# Shaping a minibinder against the thioesterase PaaI

The surface covered here on PaaI, a bacterial hydroxyphenylacetyl-CoA thioesterase, consists of an exposed β-strand, the helix beside it and a nearby loop. An 87-residue minibinder laid its first strand along the target's strand and its first helix against the target's helix. All structures and binding outcomes below came from computation, not experiment.

Target sequence: MYEADACSRALGIELVEVRPGYARLQMNIRPDFLNGHAICHGGLIFTLADSAFAFACNSYNVSTVAAGCTIEFLRPVQVDDRLTAEAVEQTMSGRTGIYDIRVTNRANETVAMFRGKSAQIKGTVIPV

Starting binder: SEENRELAGEFFGPVMAVVAYYEQRNYFIRRIELEIDRSGDRIRARIRLTVIDLDDPDDRLEEKDVEIFARENPDGGPPIIERIVEN

Co-folded model of the target and the binder:
């Protein structure tokens, strides 16, 4: 995962924990992450949440692709904050999974909510 | 070792560009919805944004709609972007 993902490394996205149907990631907010309104770019918050979604839905060692997602931005994010994205499987119906990702700041306030829809495909993520 | 590709990362560039475009025009992004349809080697990604025009005294919500047409890269890399359309 991280070996092939230069974007996550460049943004400083760190994997804290992954287990079946679950992932938790963190990202520190640097000055170069701010938009013209001095708050963190929404696309970077999206990227963090999407990374958490990807780890959670691929946690079963079954190749999985995204079928769609939605993110709601609820609170602006300031420089020097640290965001935590926590992905939790809500349901798996056949090969389709629904995951909720909550993104929180240092004060444990929700700054964004993300819902991802995954589709499992044949193959494995890690060779056995 | 793990060789995962982050799936929304395939469209990270376009998502960032769309967000920046509207932020420069004094919009606040409230919501992004991404739908990905795959058929054979063809990929259609639709980015819908719900935004607030900060110059609108009524804080009216507006919808923006962008479609990305791509195909799977035969070499295994990121999708090859063929067309981007604002609807």
């Amino acid at each position: 995962m991280y070996e092939a993902d230069a974007c996550s490394r460049a943004l400083g996205i760190e994997l804290v924990e992954v287990r079946p149907g679950y992932a938790r990631l963190q990202m520190n907010i640097r000055p170069d992450f701010l938009n013209g309104h001095a708050i963190c770019h929404g696309g970077l918050i999206f990227t963090l949440a999407d990374s958490a979604f990807a780890f959670a839905c691929n946690s079963y060692n079954v190749s999985t692709v995204a079928a769609g997602c939605t993110i709601e931005f609820l609170r602006p994010v300031q420089v020097d904050d640290r965001l935590t994205a926590e992905a939790v499987e809500q349901t798996m119906s056949g090969r389709t999974g629904i995951y909720d990702i909550r993104v929180t700041n240092r004060a444990n306030e929700t700054v964004a909510m993300f819902r991802g829809k995954s589709a499992q495909i044949k193959g494995t993520v890690i060779p056995v | 070792s793990e060789e995962n590709r982050e799936l929304a990362g395939e469209f990270f560039g376009p998502v960032m560009a769309v967000v920046a475009y509207y932020e420069q025009r004094n919009y606040f992004i409230r919501r992004i919805e991404l739908e990905i349809d795959r058929s054979g080697d063809r990929i259609r990604a639709r980015i819908r944004l719900t935004v607030i025009d900060l110059d609108d005294p009524d804080d009216r919500l507006e919808e923006k709609d962008v479609e990305i047409f791509a195909r799977e890269n035969p070499d295994g890399g990121p999708p090859i972007i063929e067309r981007i359309v604002e609807n």

Each round mutated the current lead, at first the starting binder, and was compared with it. Mutations always refer to the binder.

## The paired strands and the N-terminal loop

Round 1 tried V19K+I32M. Binder V19 grazed target G42 and G43, while I32 lay against target I71 and F73 and shared a backbone hydrogen bond with I71. Predicted affinity fell. The lysine rested on G42, and the methionine kept the bond but traded F73 for target F46. The binder also moved, losing the hydrogen bond from its E23 to target H41. Either mutation could have been responsible.

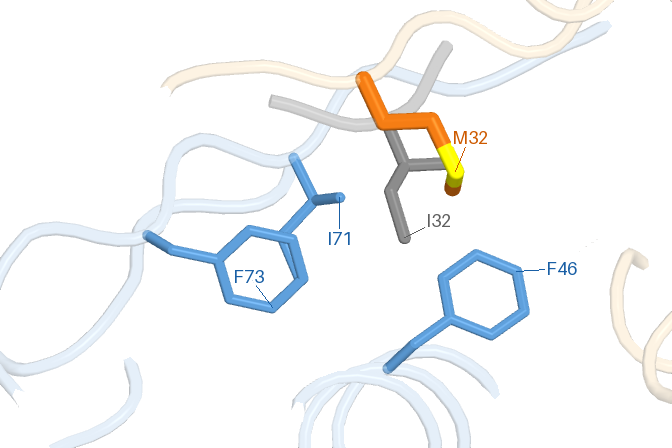
I32M beside target F46, I71 and F73, with the old side chain gray, the new one orange and target residues blue. Throughout, dashed lines are the polar contacts of just the one model drawn; the description keeps to bonds found in a majority of the models.

In round 2, A8Y+I32A changed the same isoleucine along with A8, which touched target F46 and hydrogen-bonded to D50 through its backbone. The pair came out behind in the prediction. The tyrosine reached target D50, F53 and A66 but lost that bond, and the alanine kept only the backbone link to I71. Both losses plausibly mattered.

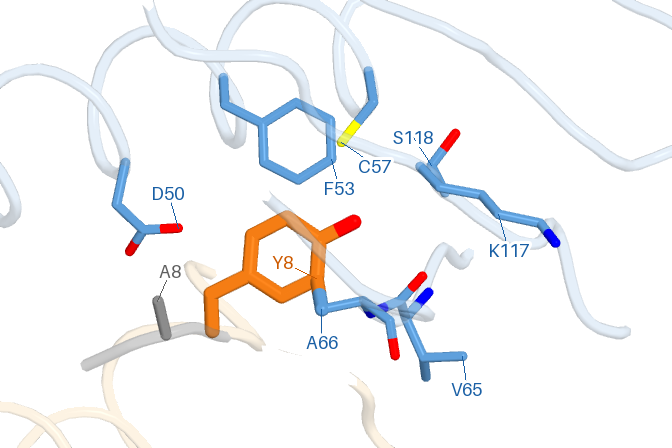
A8Y amid target residues including D50, F53 and A66.

Round 3 brought E6N+I32Y. Besides I32, this replaced a glutamate that hydrogen-bonded to target S51 and touched A54, though it sat near the like charges of D5 and D50. The change was predicted to be harmful. The asparagine only brushed target M1, while the tyrosine contacted F46, I71 and F73. Isoleucine's β-branched shape may suit this strand, but I32 was never changed alone.

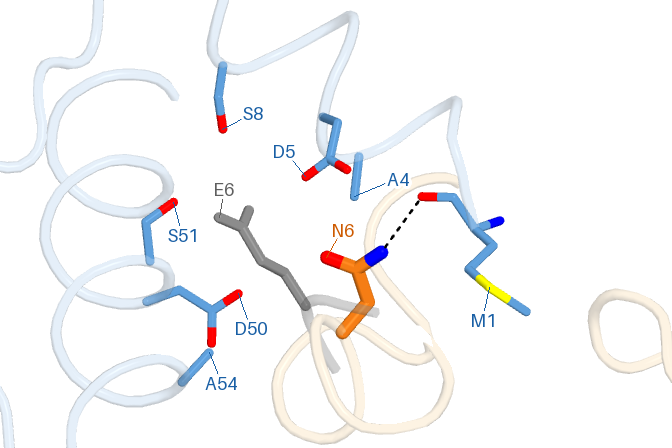
E6N near target M1, D5, D50, S51 and A54.

## The helix face and its flanks

Round 4 applied F12Y+G13A+M16F. Binder F12 lay against target C7 and T47, M16 touched G43, and G13 had no lasting contact. Predicted affinity rose, and this became the current lead. Y12 kept the same partners, F16 spread over target H41, G43 and L44, and binder V19 settled onto G42 and G43. Broader packing may have helped, as may alanine's preference for helices.

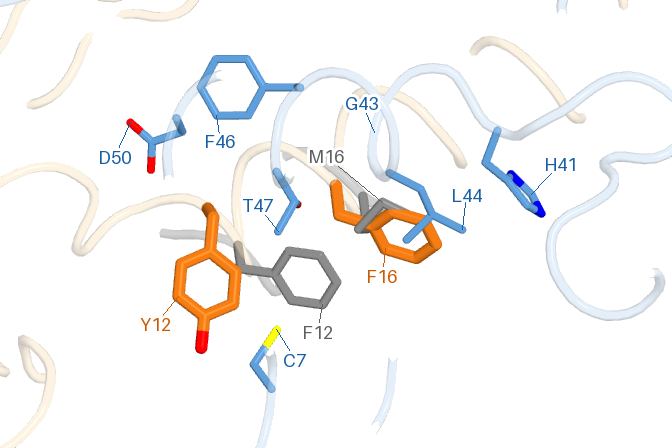
F12Y and M16F with target residues including C7, H41, G43, L44 and T47.

Round 5 tested L7A+N26M+R38A. In the current lead, L7 touched target N58, N26 hydrogen-bonded to target H37, and R38 leaned on target V65. The set was predicted to be severely damaging. None of the replacements held a contact, and binder F16 slipped off H41. Releasing several peripheral anchors together was the likely cost.

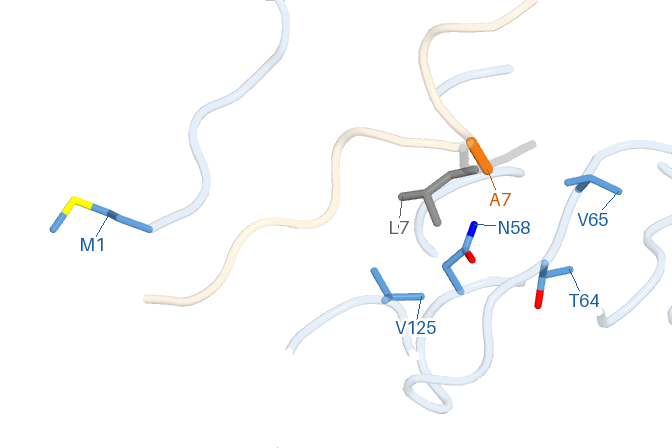
L7A near target N58, T64 and V65.

Next came N4E+E23Q+R38E, in round 6. Binder N4 skimmed target V125, R38 touched V65, and E23 hydrogen-bonded to H41 and the backbone of G42. Predicted affinity fell sharply. The binder repositioned, the glutamine kept only the H41 bond, and neither new glutamate engaged the target. Losing the G42 bond or the arginine's reach could explain this.

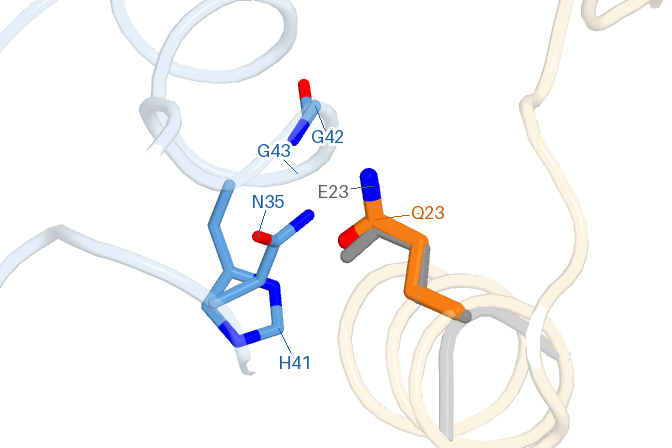
E23Q beside target N35, H41, G42 and G43.

Round 7 made E35Q+P78L. Binder E35 only brushed target A67 and G68, and P78 sat in a loop with no steady partner on the target. The pair came out ahead in the prediction and was carried forward. The glutamine touched the target just as lightly and the leucine stayed clear, so the contacts do not explain the gain.

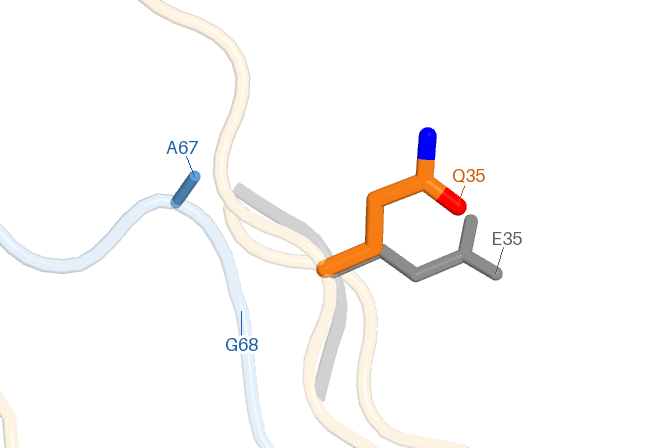
E35Q next to target A67 and G68.

Round 8 introduced Y12D+A45V. The binder's tyrosine rested on target C7 and T47, whereas A45, on the second strand, made no lasting contact. The combination was predicted to be advantageous and became the current lead. The aspartate touched target T47 and D50, despite sharing the latter's charge, and binder L34 gained contact with target F46. Valine's liking for strands, or that added packing, may have outweighed the repulsion.

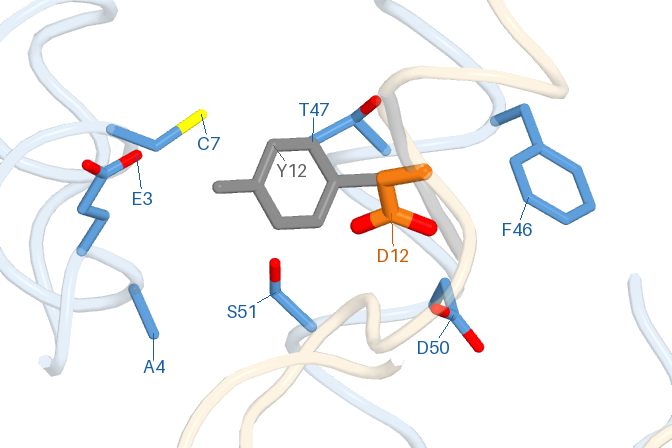
Y12D among target residues including C7, F46, T47 and D50.

## Between the strand and the histidine loop

In round 9, L34Y+G77V replaced a leucine that touched target F46 and C69 and paired with the C69 backbone, plus a loop glycine with no target contact. The design came out far behind in the prediction. The tyrosine kept the leucine's partners and the valine found none, leaving no clear explanation. The ring may have crowded the site, or the loop may have needed glycine's flexibility.

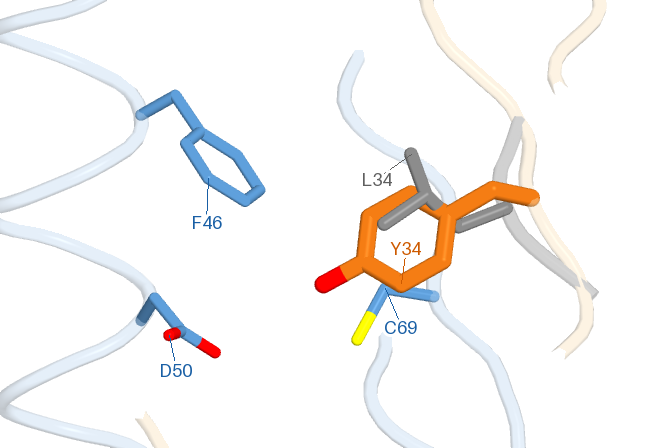
L34Y with target F46, D50 and C69.

Round 10 tried E23H+R38V. Binder E23 bonded to target H41 and G42, and R38 now both touched V65 and hydrogen-bonded to the backbone of target A66. Predicted affinity dropped steeply. The binder shifted, the histidine lay against H41 without either bond, and the valine lost touch with the target. Polar anchors had gone from both ends of the interface, a likely cause.

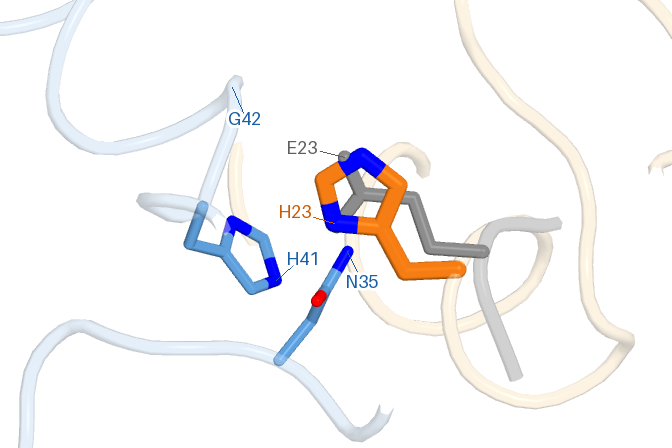
E23H near target N35, H41 and G42.

Round 11 combined R5T+V19K. Binder R5 had no stable contact, while V19 covered target G42 and G43. The result was predicted to be strongly harmful. The threonine grazed target D5, and the lysine reached F73 as well as both glycines, with the binder displaced. Both designs carrying V19K had moved, suggesting that a long, charged side chain fits poorly over these glycines.

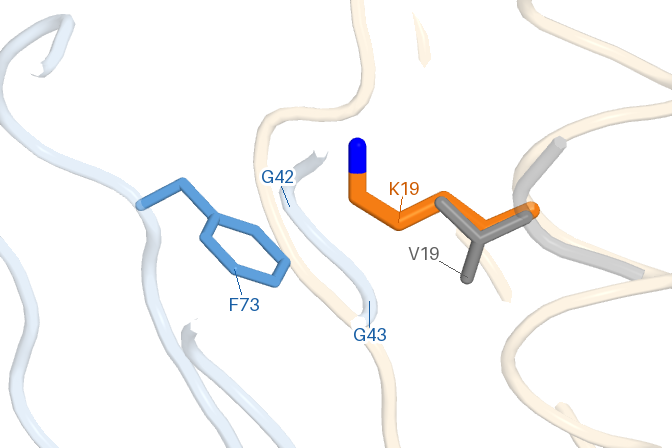
V19K beside target G42, G43 and F73.

Round 12 changed the binder's strand with I29S+Q35N+I36A. I29 touched target F73, Q35 skimmed A67 and G68, and I36 lay against A66 and A67, pairing with the A67 backbone. Predicted affinity fell. The serine and asparagine kept their predecessors' partners, but the alanine retained only the backbone bond. Removing two isoleucines probably thinned the packing and may have loosened the strand.

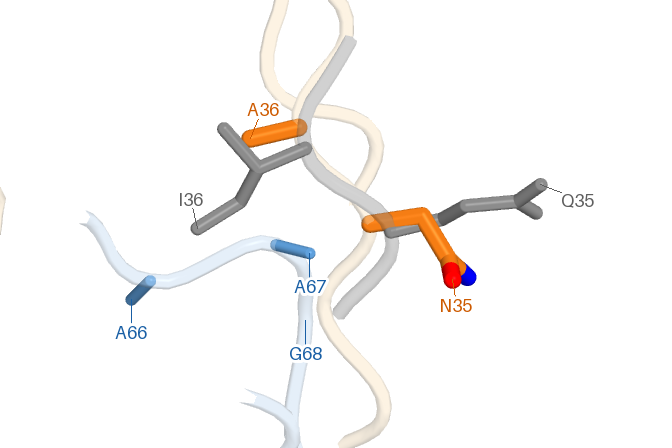
I36A and Q35N along target A66, A67 and G68.

In round 13, E2R+E23D altered binder E2, which had no steady contact, and shortened the glutamate bonded to target H41 and G42. The pair was predicted to be very damaging. The arginine made no contact, and the aspartate kept both bonds, yet the binder moved and its V19 left G42. Perhaps the shorter side chain could reach only by pulling the helix out of place.

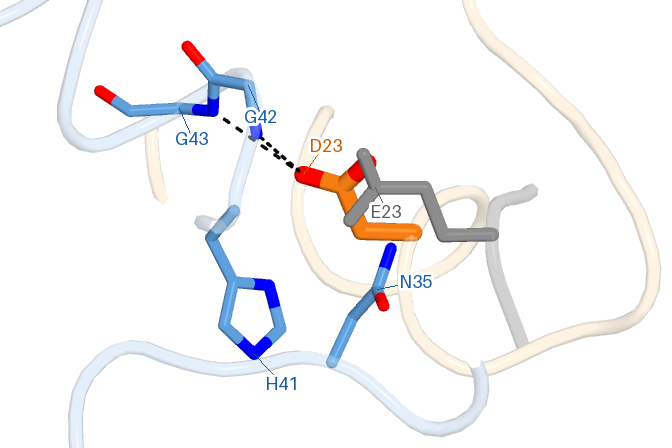
E23D with target N35, H41, G42 and G43.

Round 14 paired L7V+E23Y. Binder L7 by now had no lasting contact, and E23 still bridged target H41 and G42. This design came out behind in the prediction. The valine found target A4 and F55. The tyrosine lay against target N35 and H41 and bonded to the G42 backbone, but the H41 bond vanished and binder V19 traded G42 for H41. An aromatic ring apparently could not reproduce glutamate's fit.

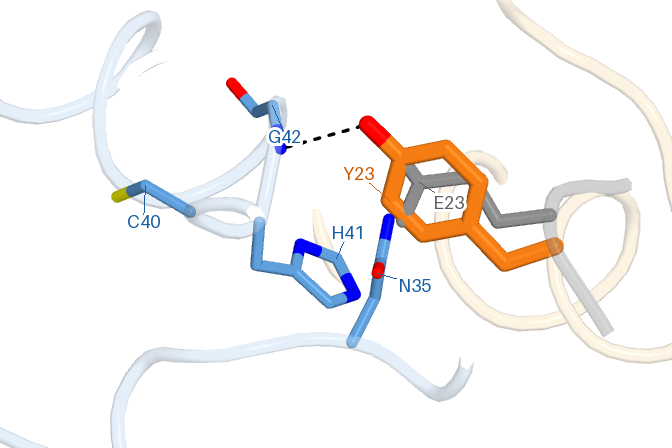
E23Y among target N35, C40, H41 and G42.

## The strand's end and the helix centre

Round 15 applied N4T+I36W. Binder N4 was free of steady contacts, while I36 touched target A66 and A67 and paired with the A67 backbone. The change was predicted to be harmful. The threonine stayed unengaged. The tryptophan touched both alanines but lost the backbone bond, and binder R38 came off target V65, suggesting that the bulky ring pried the strands apart.

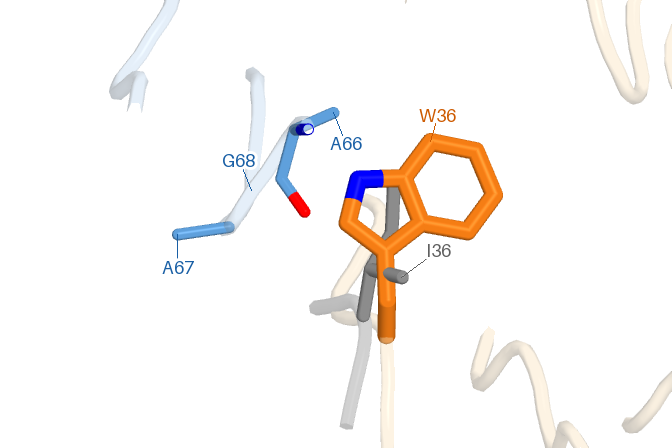
I36W beside target A66, A67 and G68.

Round 16 tested E10H+F16Q. Binder E10 had no regular partner, and F16 covered target H41, G43 and L44. The pair was predicted to be tolerated, with about the same affinity, and the current lead stayed. The histidine made no contact. As the binder shifted, the glutamine kept G43 and L44 and hydrogen-bonded to target T47, which may have offset losing H41.

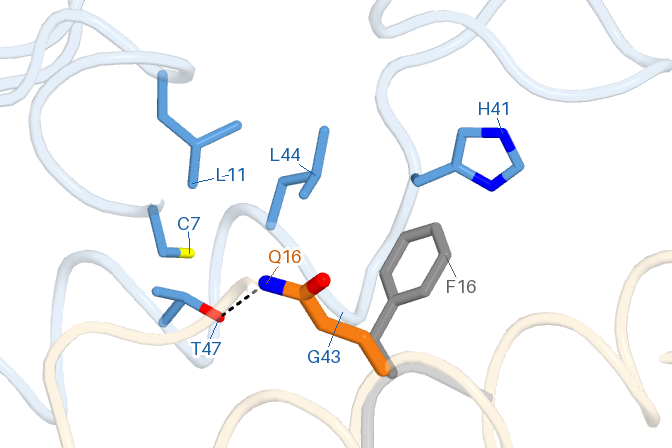
F16Q with target residues including H41, G43, L44 and T47.

## What PaaI asks of a binder

The best design came from round 8 and carried F12D+G13A+M16F+E35Q+A45V+P78L relative to the start. Its predicted binding was far better, and its interface was modelled with confidence.

Final binder: SEENRELAGEFDAPVFAVVAYYEQRNYFIRRIELQIDRSGDRIRVRIRLTVIDLDDPDDRLEEKDVEIFARENPDGGLPIIERIVEN

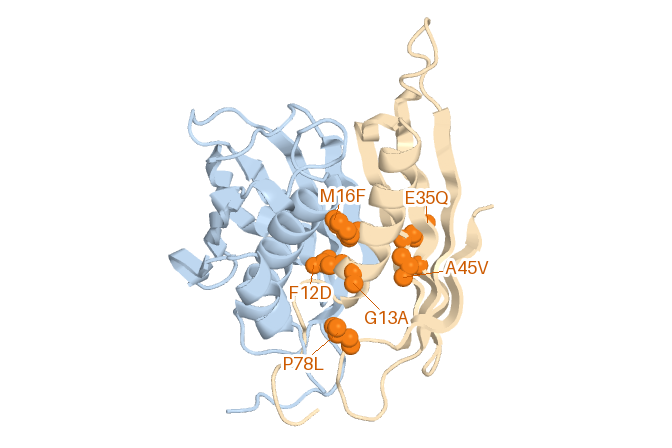
The final complex, with the target pale blue, the binder pale orange and side chains that differ from the start as orange spheres.

Mutations always came in groups, so each position's role is an inference. The predictions favor a binder strand paired through its backbone with target A67, C69, I71 and F73, carrying medium-sized hydrophobic side chains at I29, I32, L34 and I36. In the final model, binder R31 added a salt bridge to target E72, though it was never varied.

On the binder's helix, they favor a compact valine at 19 over target G42 and G43, and glutamate at 23 to reach H41 and the G42 backbone. Position 16 accepted phenylalanine or glutamine, and position 12 accommodated aspartate. At the edges, they favor keeping N26 for target H37 and a long arginine at 38 for target V65 and A66.

The predictions argue against lysine at 19, replacing E23 or R38, and putting either alanine or large aromatics in place of the strand's I32 and I36. Tyrosine at 34 also appeared only in a design predicted to bind much more weakly.